An arginine near the start of the target chain stood out at this site, a long, positively charged side chain on a strand beside a patch of aromatic residues. The target was a bacterial RNA pyrophosphohydrolase, and the binder a helical miniprotein of 70 residues. All structures and binding effects here were computed, and none was measured.

Target: MRTRPAARILVLNPEDRILLFRYTFNDGPLAGQDYWATPGGGVEKDESFEQAAQRELLEETGLVHDIGREIGQHAPVFQIPSGEFVKADERYFMIRTPSNTICQDRLSSLEKIYLNQHHWWSQAELLSTTETIFPEKLMELLEPFLEA

Starting binder: MRRDDERELVLLMAEYFMFLKEFERFLESAESGGDSSSDTVEEYEELKEEFERELEEMLERIRRRRRRRR

The two are predicted to dock like this:
Amino acid sequence: MRTRPAARILVLNPEDRILLFRYTFNDGPLAGQDYWATPGGGVEKDESFEQAAQRELLEETGLVHDIGREIGQHAPVFQIPSGEFVKADERYFMIRTPSNTICQDRLSSLEKIYLNQHHWWSQAELLSTTETIFPEKLMELLEPFLEA
Amino acid sequence: MRRDDERELVLLMAEYFMFLKEFERFLESAESGGDSSSDTVEEYEELKEEFERELEEMLERIRRRRRRRR
Repeated sequence: MRTRPAARILVLNPEDRILLFRYTFNDGPLAGQDYWATPGGGVEKDESFEQAAQRELLEETGLVHDIGREIGQHAPVFQIPSGEFVKADERYFMIRTPSNTICQDRLSSLEKIYLNQHHWWSQAELLSTTETIFPEKLMELLEPFLEA
Repeated sequence: MRRDDERELVLLMAEYFMFLKEFERFLESAESGGDSSSDTVEEYEELKEEFERELEEMLERIRRRRRRRR
């Protein structure tokens, strides 16, 4: 069974809201589907998880930040379109940013088509939403960092 | 009841998006490197179409499971 590595970043603002991006599919097999996910993406060849986290953070938000230590892992096993079963090895990092300002000038044309919205979600919103949120364990990952 | 199906769907959506990003990076590399080949691009388009067909089959299986007990 093959591992599919990815790095994701919990980005918190001063109000303890978390940044999520909305991915919307307008054509192809997933037309009409959407979901919200933390910033992040696949680990590239010769990258560490930390390097991937920094790269994805810059690409998707414009933020440059020390990425810190891995704070969590989520590694579901699922079947991909080739018929193969893979482990999606998702490693999570957390940063705090002083404002809601992000810059997405580094997104490719494709990314701008699919990643078309962002929102800083409160805990109350996350607990009450009917939207699809990835990772599904987002509140468990956040809890240690939200307040003591 | 449907949490496993929802998780599978989200993972497939994320996987498809990652596939599209890899595909786009390939196309950009082929065009900007000055070594672009229409045959190579066509091969990648065929791979993309195959991926999409398989994905549609997986999505249909998920929809059938949601209509039936598992």

Each design made several swaps in the working design, the best binder so far, and was compared with it.

When Met13→His + Glu15→Asp + Phe51→Val + Arg61→Thr was made, predicted binding went down. Met13 had nestled among target Phe25, Leu30, Gln33 and Tyr35, Glu15 had paired with target Arg4, and Phe51 had rested on target Pro81. Shorter or more polar replacements may have reached these partners poorly, but the variant could not be placed reliably.

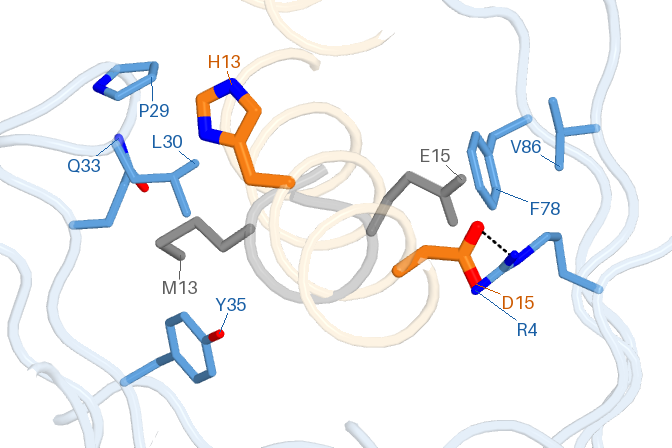
Met13→His and Glu15→Asp near target Arg4, Leu30 and Tyr35, with old side chains gray, new ones orange and target residues blue. The close-ups each come from a single predicted structure, whose polar contacts are dashed; some don't hold up in repeat predictions, and the text doesn't count them.

The Leu9→Tyr + Val10→Met + Glu15→Gln + Ser32→Glu variant was predicted to bind better and became the working design. Tyr9 settled against target Gln33, and Met10 kept valine's contacts with target Thr132 and Phe134. Gln15 still touched target Arg4, without the salt bridge, while Glu32 had no lasting partner. The whole binder shifted, so no single swap could be credited.

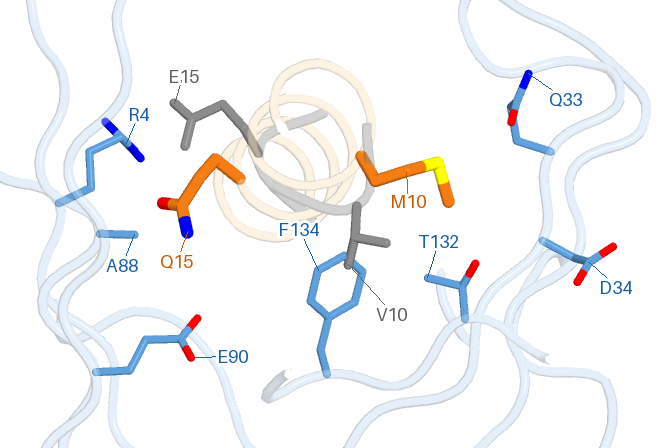
Glu15→Gln and Val10→Met near target Arg4, Thr132 and Phe134.

With Phe19→Glu + Phe51→Gln included, the binder was expected to fall far short of the working design. Phe51 had leaned on target Arg4, which Phe19 only grazed. No dependable bound arrangement emerged, perhaps because the rings also supported the binder's own fold.

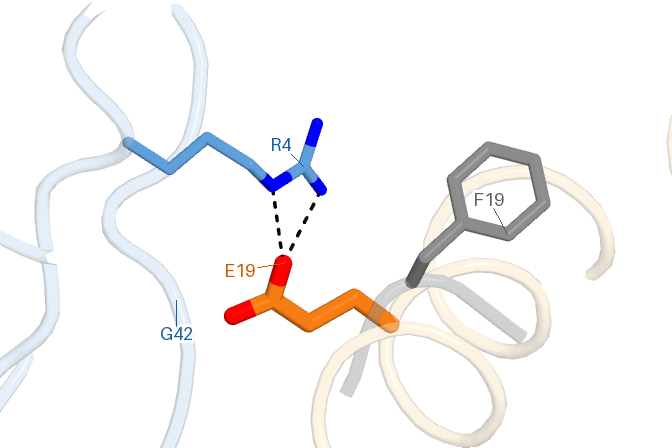
Phe19→Glu near target Arg4 and Gly42.

In this binder, Ala14→Tyr + Met18→Glu boosted predicted binding, and both swaps were kept. Alanine had reached only target Phe134, whereas tyrosine also lay against target Tyr35 and hydrogen-bonded to target Glu90. Position 18 traded contact with target Ala6 and Gly41 for a salt bridge to target Arg8. Both seemed to suit a mixed surface, with a ring for the aromatics and polar groups for the charges.

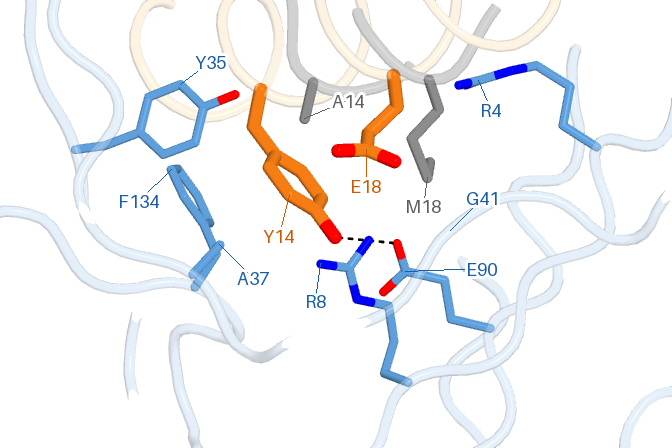
Ala14→Tyr and Met18→Glu near target Arg8, Tyr35, Glu90 and Phe134.

Making Phe19→Asp + Glu54→Ile sent predicted binding sharply down. Asp19 gained a salt bridge to target Arg4, and Ile54 touched target Ile80 as well as Pro81. Elsewhere, binder Glu50 lost its hydrogen bond to target Ser82, and binder Phe51 left target Phe78. Attractive new contacts did not guarantee a better design.

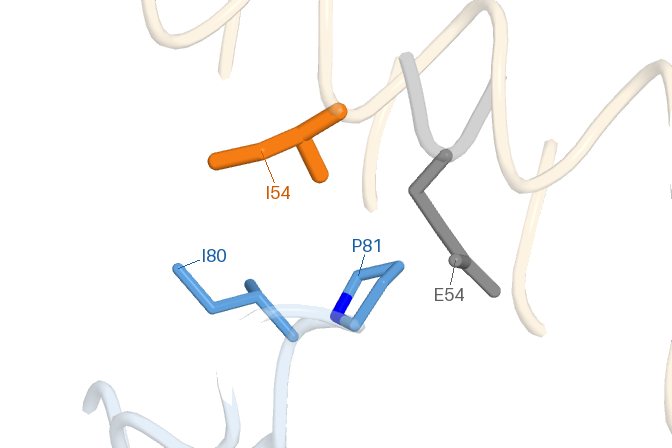
Glu54→Ile beside target Ile80 and Pro81.

The Tyr9→Gln + Tyr14→Glu variant was judged far worse in predicted binding and had no trustworthy placement. It gave up one ring against target Gln33 and another against target Tyr35 and Phe134. Glutamate at 14 would also have faced target Glu90, plausibly turning a hydrogen bond into repulsion.

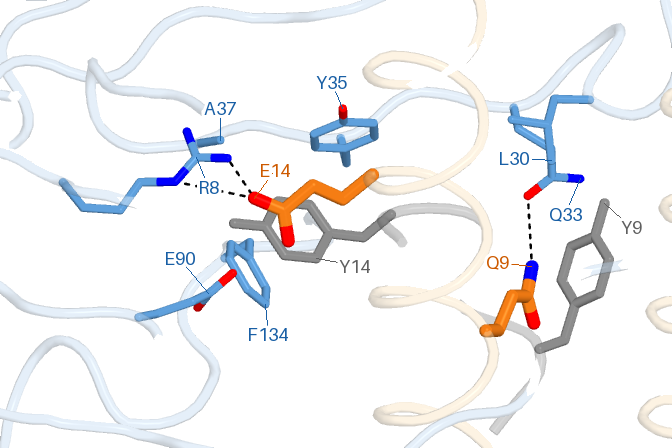
Tyr14→Glu and Tyr9→Gln near target Gln33, Tyr35, Glu90 and Phe134.

With Met13→Ile + Glu54→Met, the binder was expected to outbind the working design, and so replaced it. Ile13 kept methionine's contacts with target Leu30, Gln33 and Tyr35. Met54 covered target Ile80 and Pro81, a nonpolar patch where glutamate had touched only the proline, and binder Glu50 gained a hydrogen bond to the backbone of target Ser82. Isoleucine at 54 had made similar contacts, hinting that the earlier loss came from Phe19→Asp.

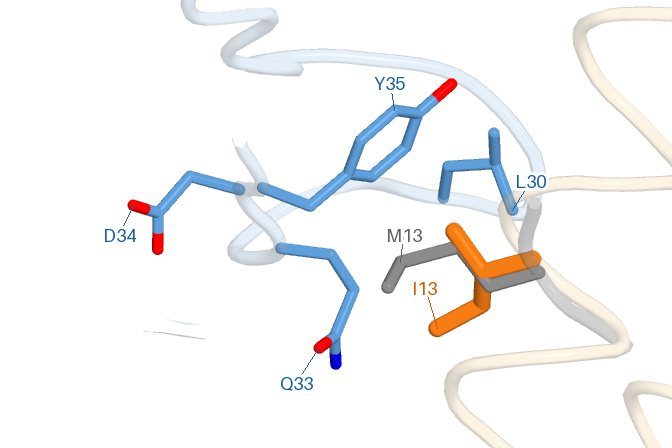
Met13→Ile near target Leu30, Gln33 and Tyr35.

Phe19→Thr + Leu20→Phe greatly reduced predicted binding. Thr19, like phenylalanine, scarcely reached target Arg4. The larger Phe20 pressed against target Leu110, while binder Glu24 lost its hydrogen bond to target Ser108. Added bulk may have disturbed that neighbor, though the contacts hardly explained so large a drop.

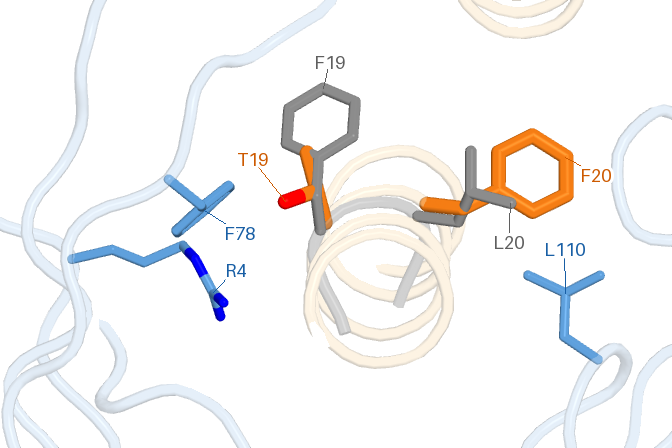
Phe19→Thr and Leu20→Phe near target Arg4, Phe78 and Leu110.

When Glu18→Gln + Phe19→Leu + Glu43→Arg + Phe51→Leu was made, predicted binding fell steeply. Neutral Gln18 could not keep the salt bridge to target Arg8, Leu51 lost target Phe78, and Arg43 found no steady partner. Leu19 remained at the fringe. Every replacement of Phe19 had accompanied a large loss, suggesting a structural role, although none was made alone.

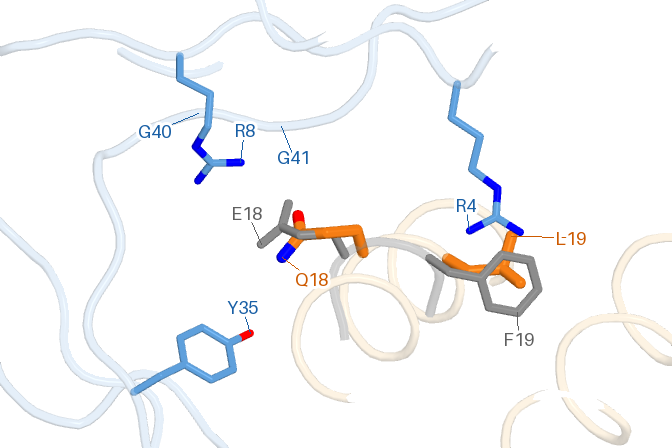
Glu18→Gln and Phe19→Leu near target Arg4, Arg8 and Tyr35.

The Leu11→Phe + Gln15→Glu + Phe17→Ile + Glu50→Tyr variant was predicted to bind far worse and could not be positioned with confidence. Leu11 had touched target Phe134 and Glu136, while Gln15 and Glu50 had hydrogen-bonded to target Arg4 and Ser82, respectively. Phe17 had sat among target Tyr23, Phe25, Leu110 and Tyr114, a largely aromatic cluster that isoleucine would probably fill less well.

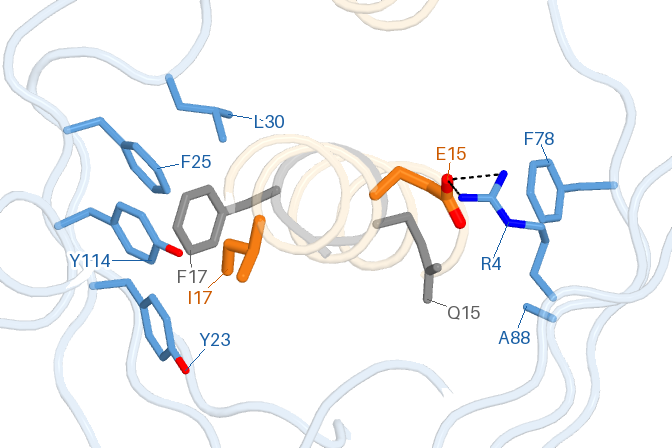
Phe17→Ile and Gln15→Glu near target Arg4, Tyr23, Phe25 and Tyr114.

Carrying Tyr14→Arg + Glu24→Ile, the binder was expected to trail the working design badly, again without a reliable placement. Tyr14 had been hydrogen-bonding to both target Arg8 and Glu90, and arginine might attract the second while repelling the first. Isoleucine could not reproduce the hydrogen bonds from Glu24 to target Ser108 and the backbone of target Leu110.

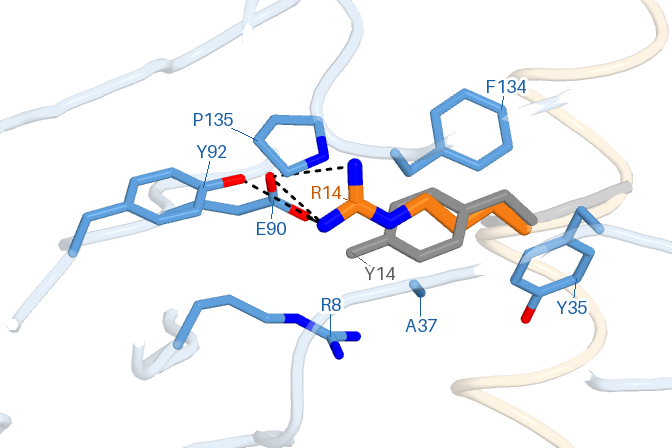
Tyr14→Arg near target Arg8, Tyr35, Glu90 and Phe134.

In this binder, Arg2→Lys + Phe51→Leu left predicted binding about the same, and the working design stayed. Position 2 had no lasting target contact either way. This time Leu51 kept hold of target Phe78, suggesting that a sizable nonpolar side chain could suffice.

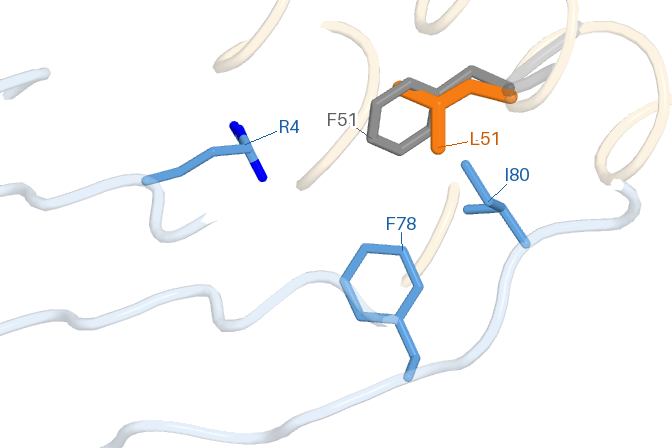
Phe51→Leu near target Arg4, Phe78 and Ile80.

Making Tyr14→Glu + Glu50→Phe + Arg53→Trp + Leu55→Ile drove predicted binding far down and left the placement uncertain. The Tyr14 ring was gone again, as was the carboxylate that had bonded to target Ser82. Arg53 and Leu55 had rested on target Pro81 and Leu30, respectively, so the blame could not be assigned.

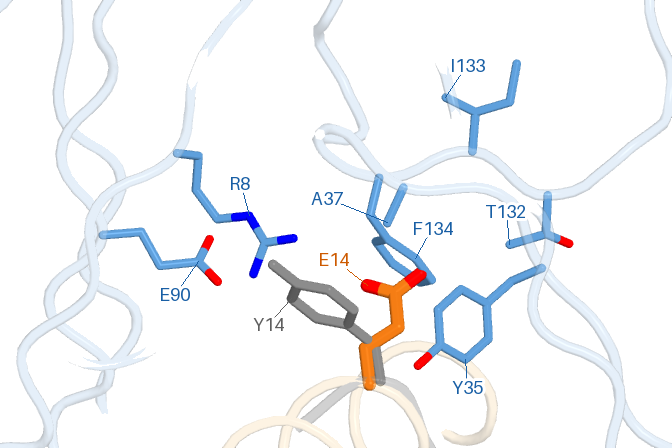
Tyr14→Glu, laid onto the working design's pose, near target Arg8, Tyr35, Glu90 and Phe134.

The Leu11→Phe + Ser29→Lys variant was judged equivalent in predicted binding and was not kept. Position 11 moved from target Phe134 and Glu136 to target Pro76 and Phe78. Lys29 added a salt bridge to target Glu44, but binder Arg7 lost one to target Glu136, so gains and losses may have cancelled.

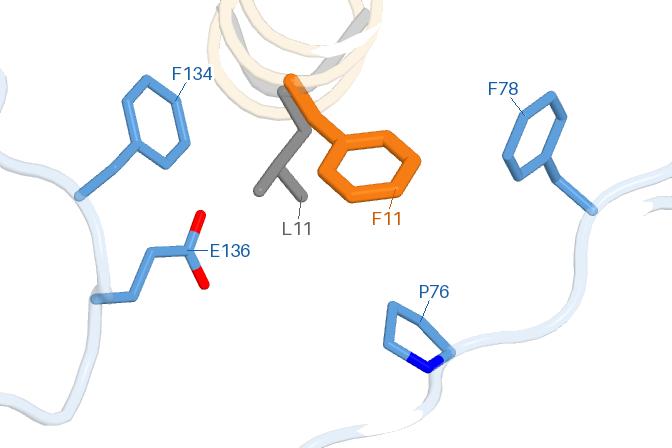
Leu11→Phe among target Pro76, Phe78, Phe134 and Glu136.

With Leu11→Phe + Glu43→Asp, the binder was expected to track the working design closely, and it too was set aside. Phe11 again lay on target Pro76 and Phe78, and either acid at 43 merely brushed target Arg2. Twice tolerated, Phe11 seemed an unlikely cause of the steep loss in the first design that carried it.

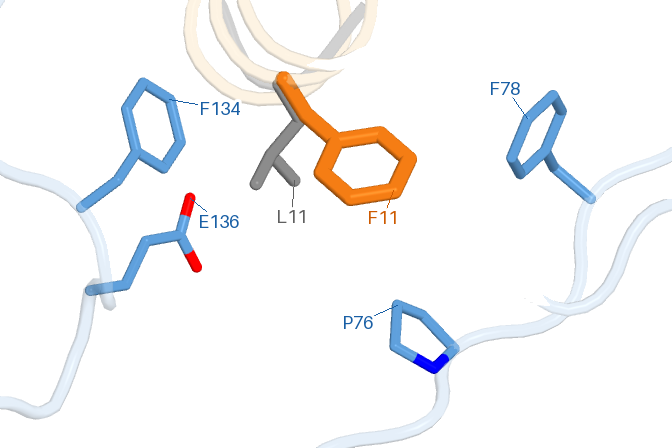
Leu11→Phe with target Pro76, Phe78, Phe134 and Glu136.

Leu11→Met + Ile13→Leu + Leu20→His + Phe51→Tyr greatly reduced predicted binding. Met11 touched target Pro76 and Phe134, and Leu13 added target Phe25 to its partners, but Tyr51 left target Phe78. His20 pressed on target Leu110, and binder Glu24 lost its hydrogen bonds to target Ser108 and Leu110. As with Phe20, a ring here may have displaced Glu24.

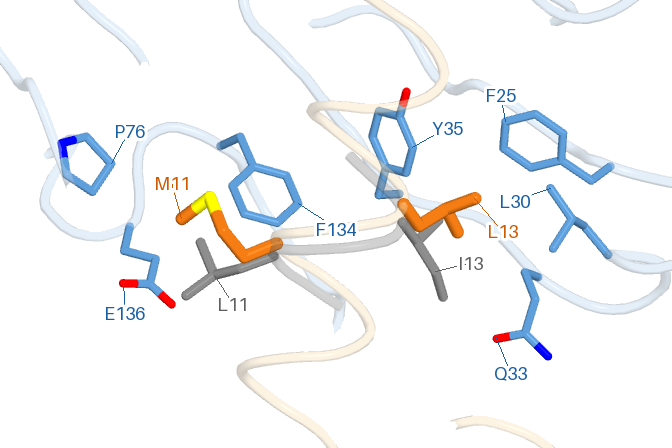
Ile13→Leu and Leu11→Met near target Phe25, Leu30, Pro76 and Phe134.

The best design overall carried Leu9→Tyr + Val10→Met + Met13→Ile + Ala14→Tyr + Glu15→Gln + Met18→Glu + Ser32→Glu + Glu54→Met. It had a confidently modelled interface and was predicted to bind far better than the starting binder.

Final binder: MRRDDEREYMLLIYQYFEFLKEFERFLESAEEGGDSSSDTVEEYEELKEEFERMLEEMLERIRRRRRRRR

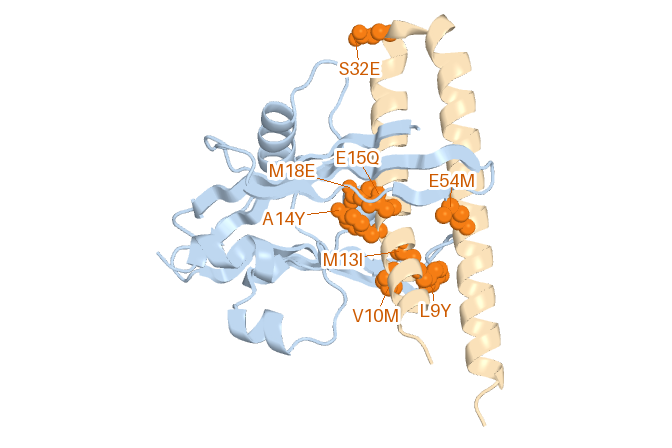
The final complex, with the target pale blue, the binder pale orange and the changed side chains as orange spheres.

Although no swap was isolated, the predictions favored a binder centered on Tyr14, its ring against target Tyr35 and Phe134 and its hydroxyl bonding to target Arg8 and Glu90. Around it they favored Glu18 for target Arg8, Gln15 for target Arg4, and Phe17 for the cluster around target Tyr23. Nonpolar side chains suited binder positions 11, 13, 51 and 54, with leucine or phenylalanine acceptable at 11 and 51. At the edges, binder Glu24 and Glu50 supplied hydrogen bonds to target Ser108 and Ser82, respectively. The predictions argued against a charge at 14, a ring at 20, replacing either edge glutamate, and removing Phe19, however little it touched the target.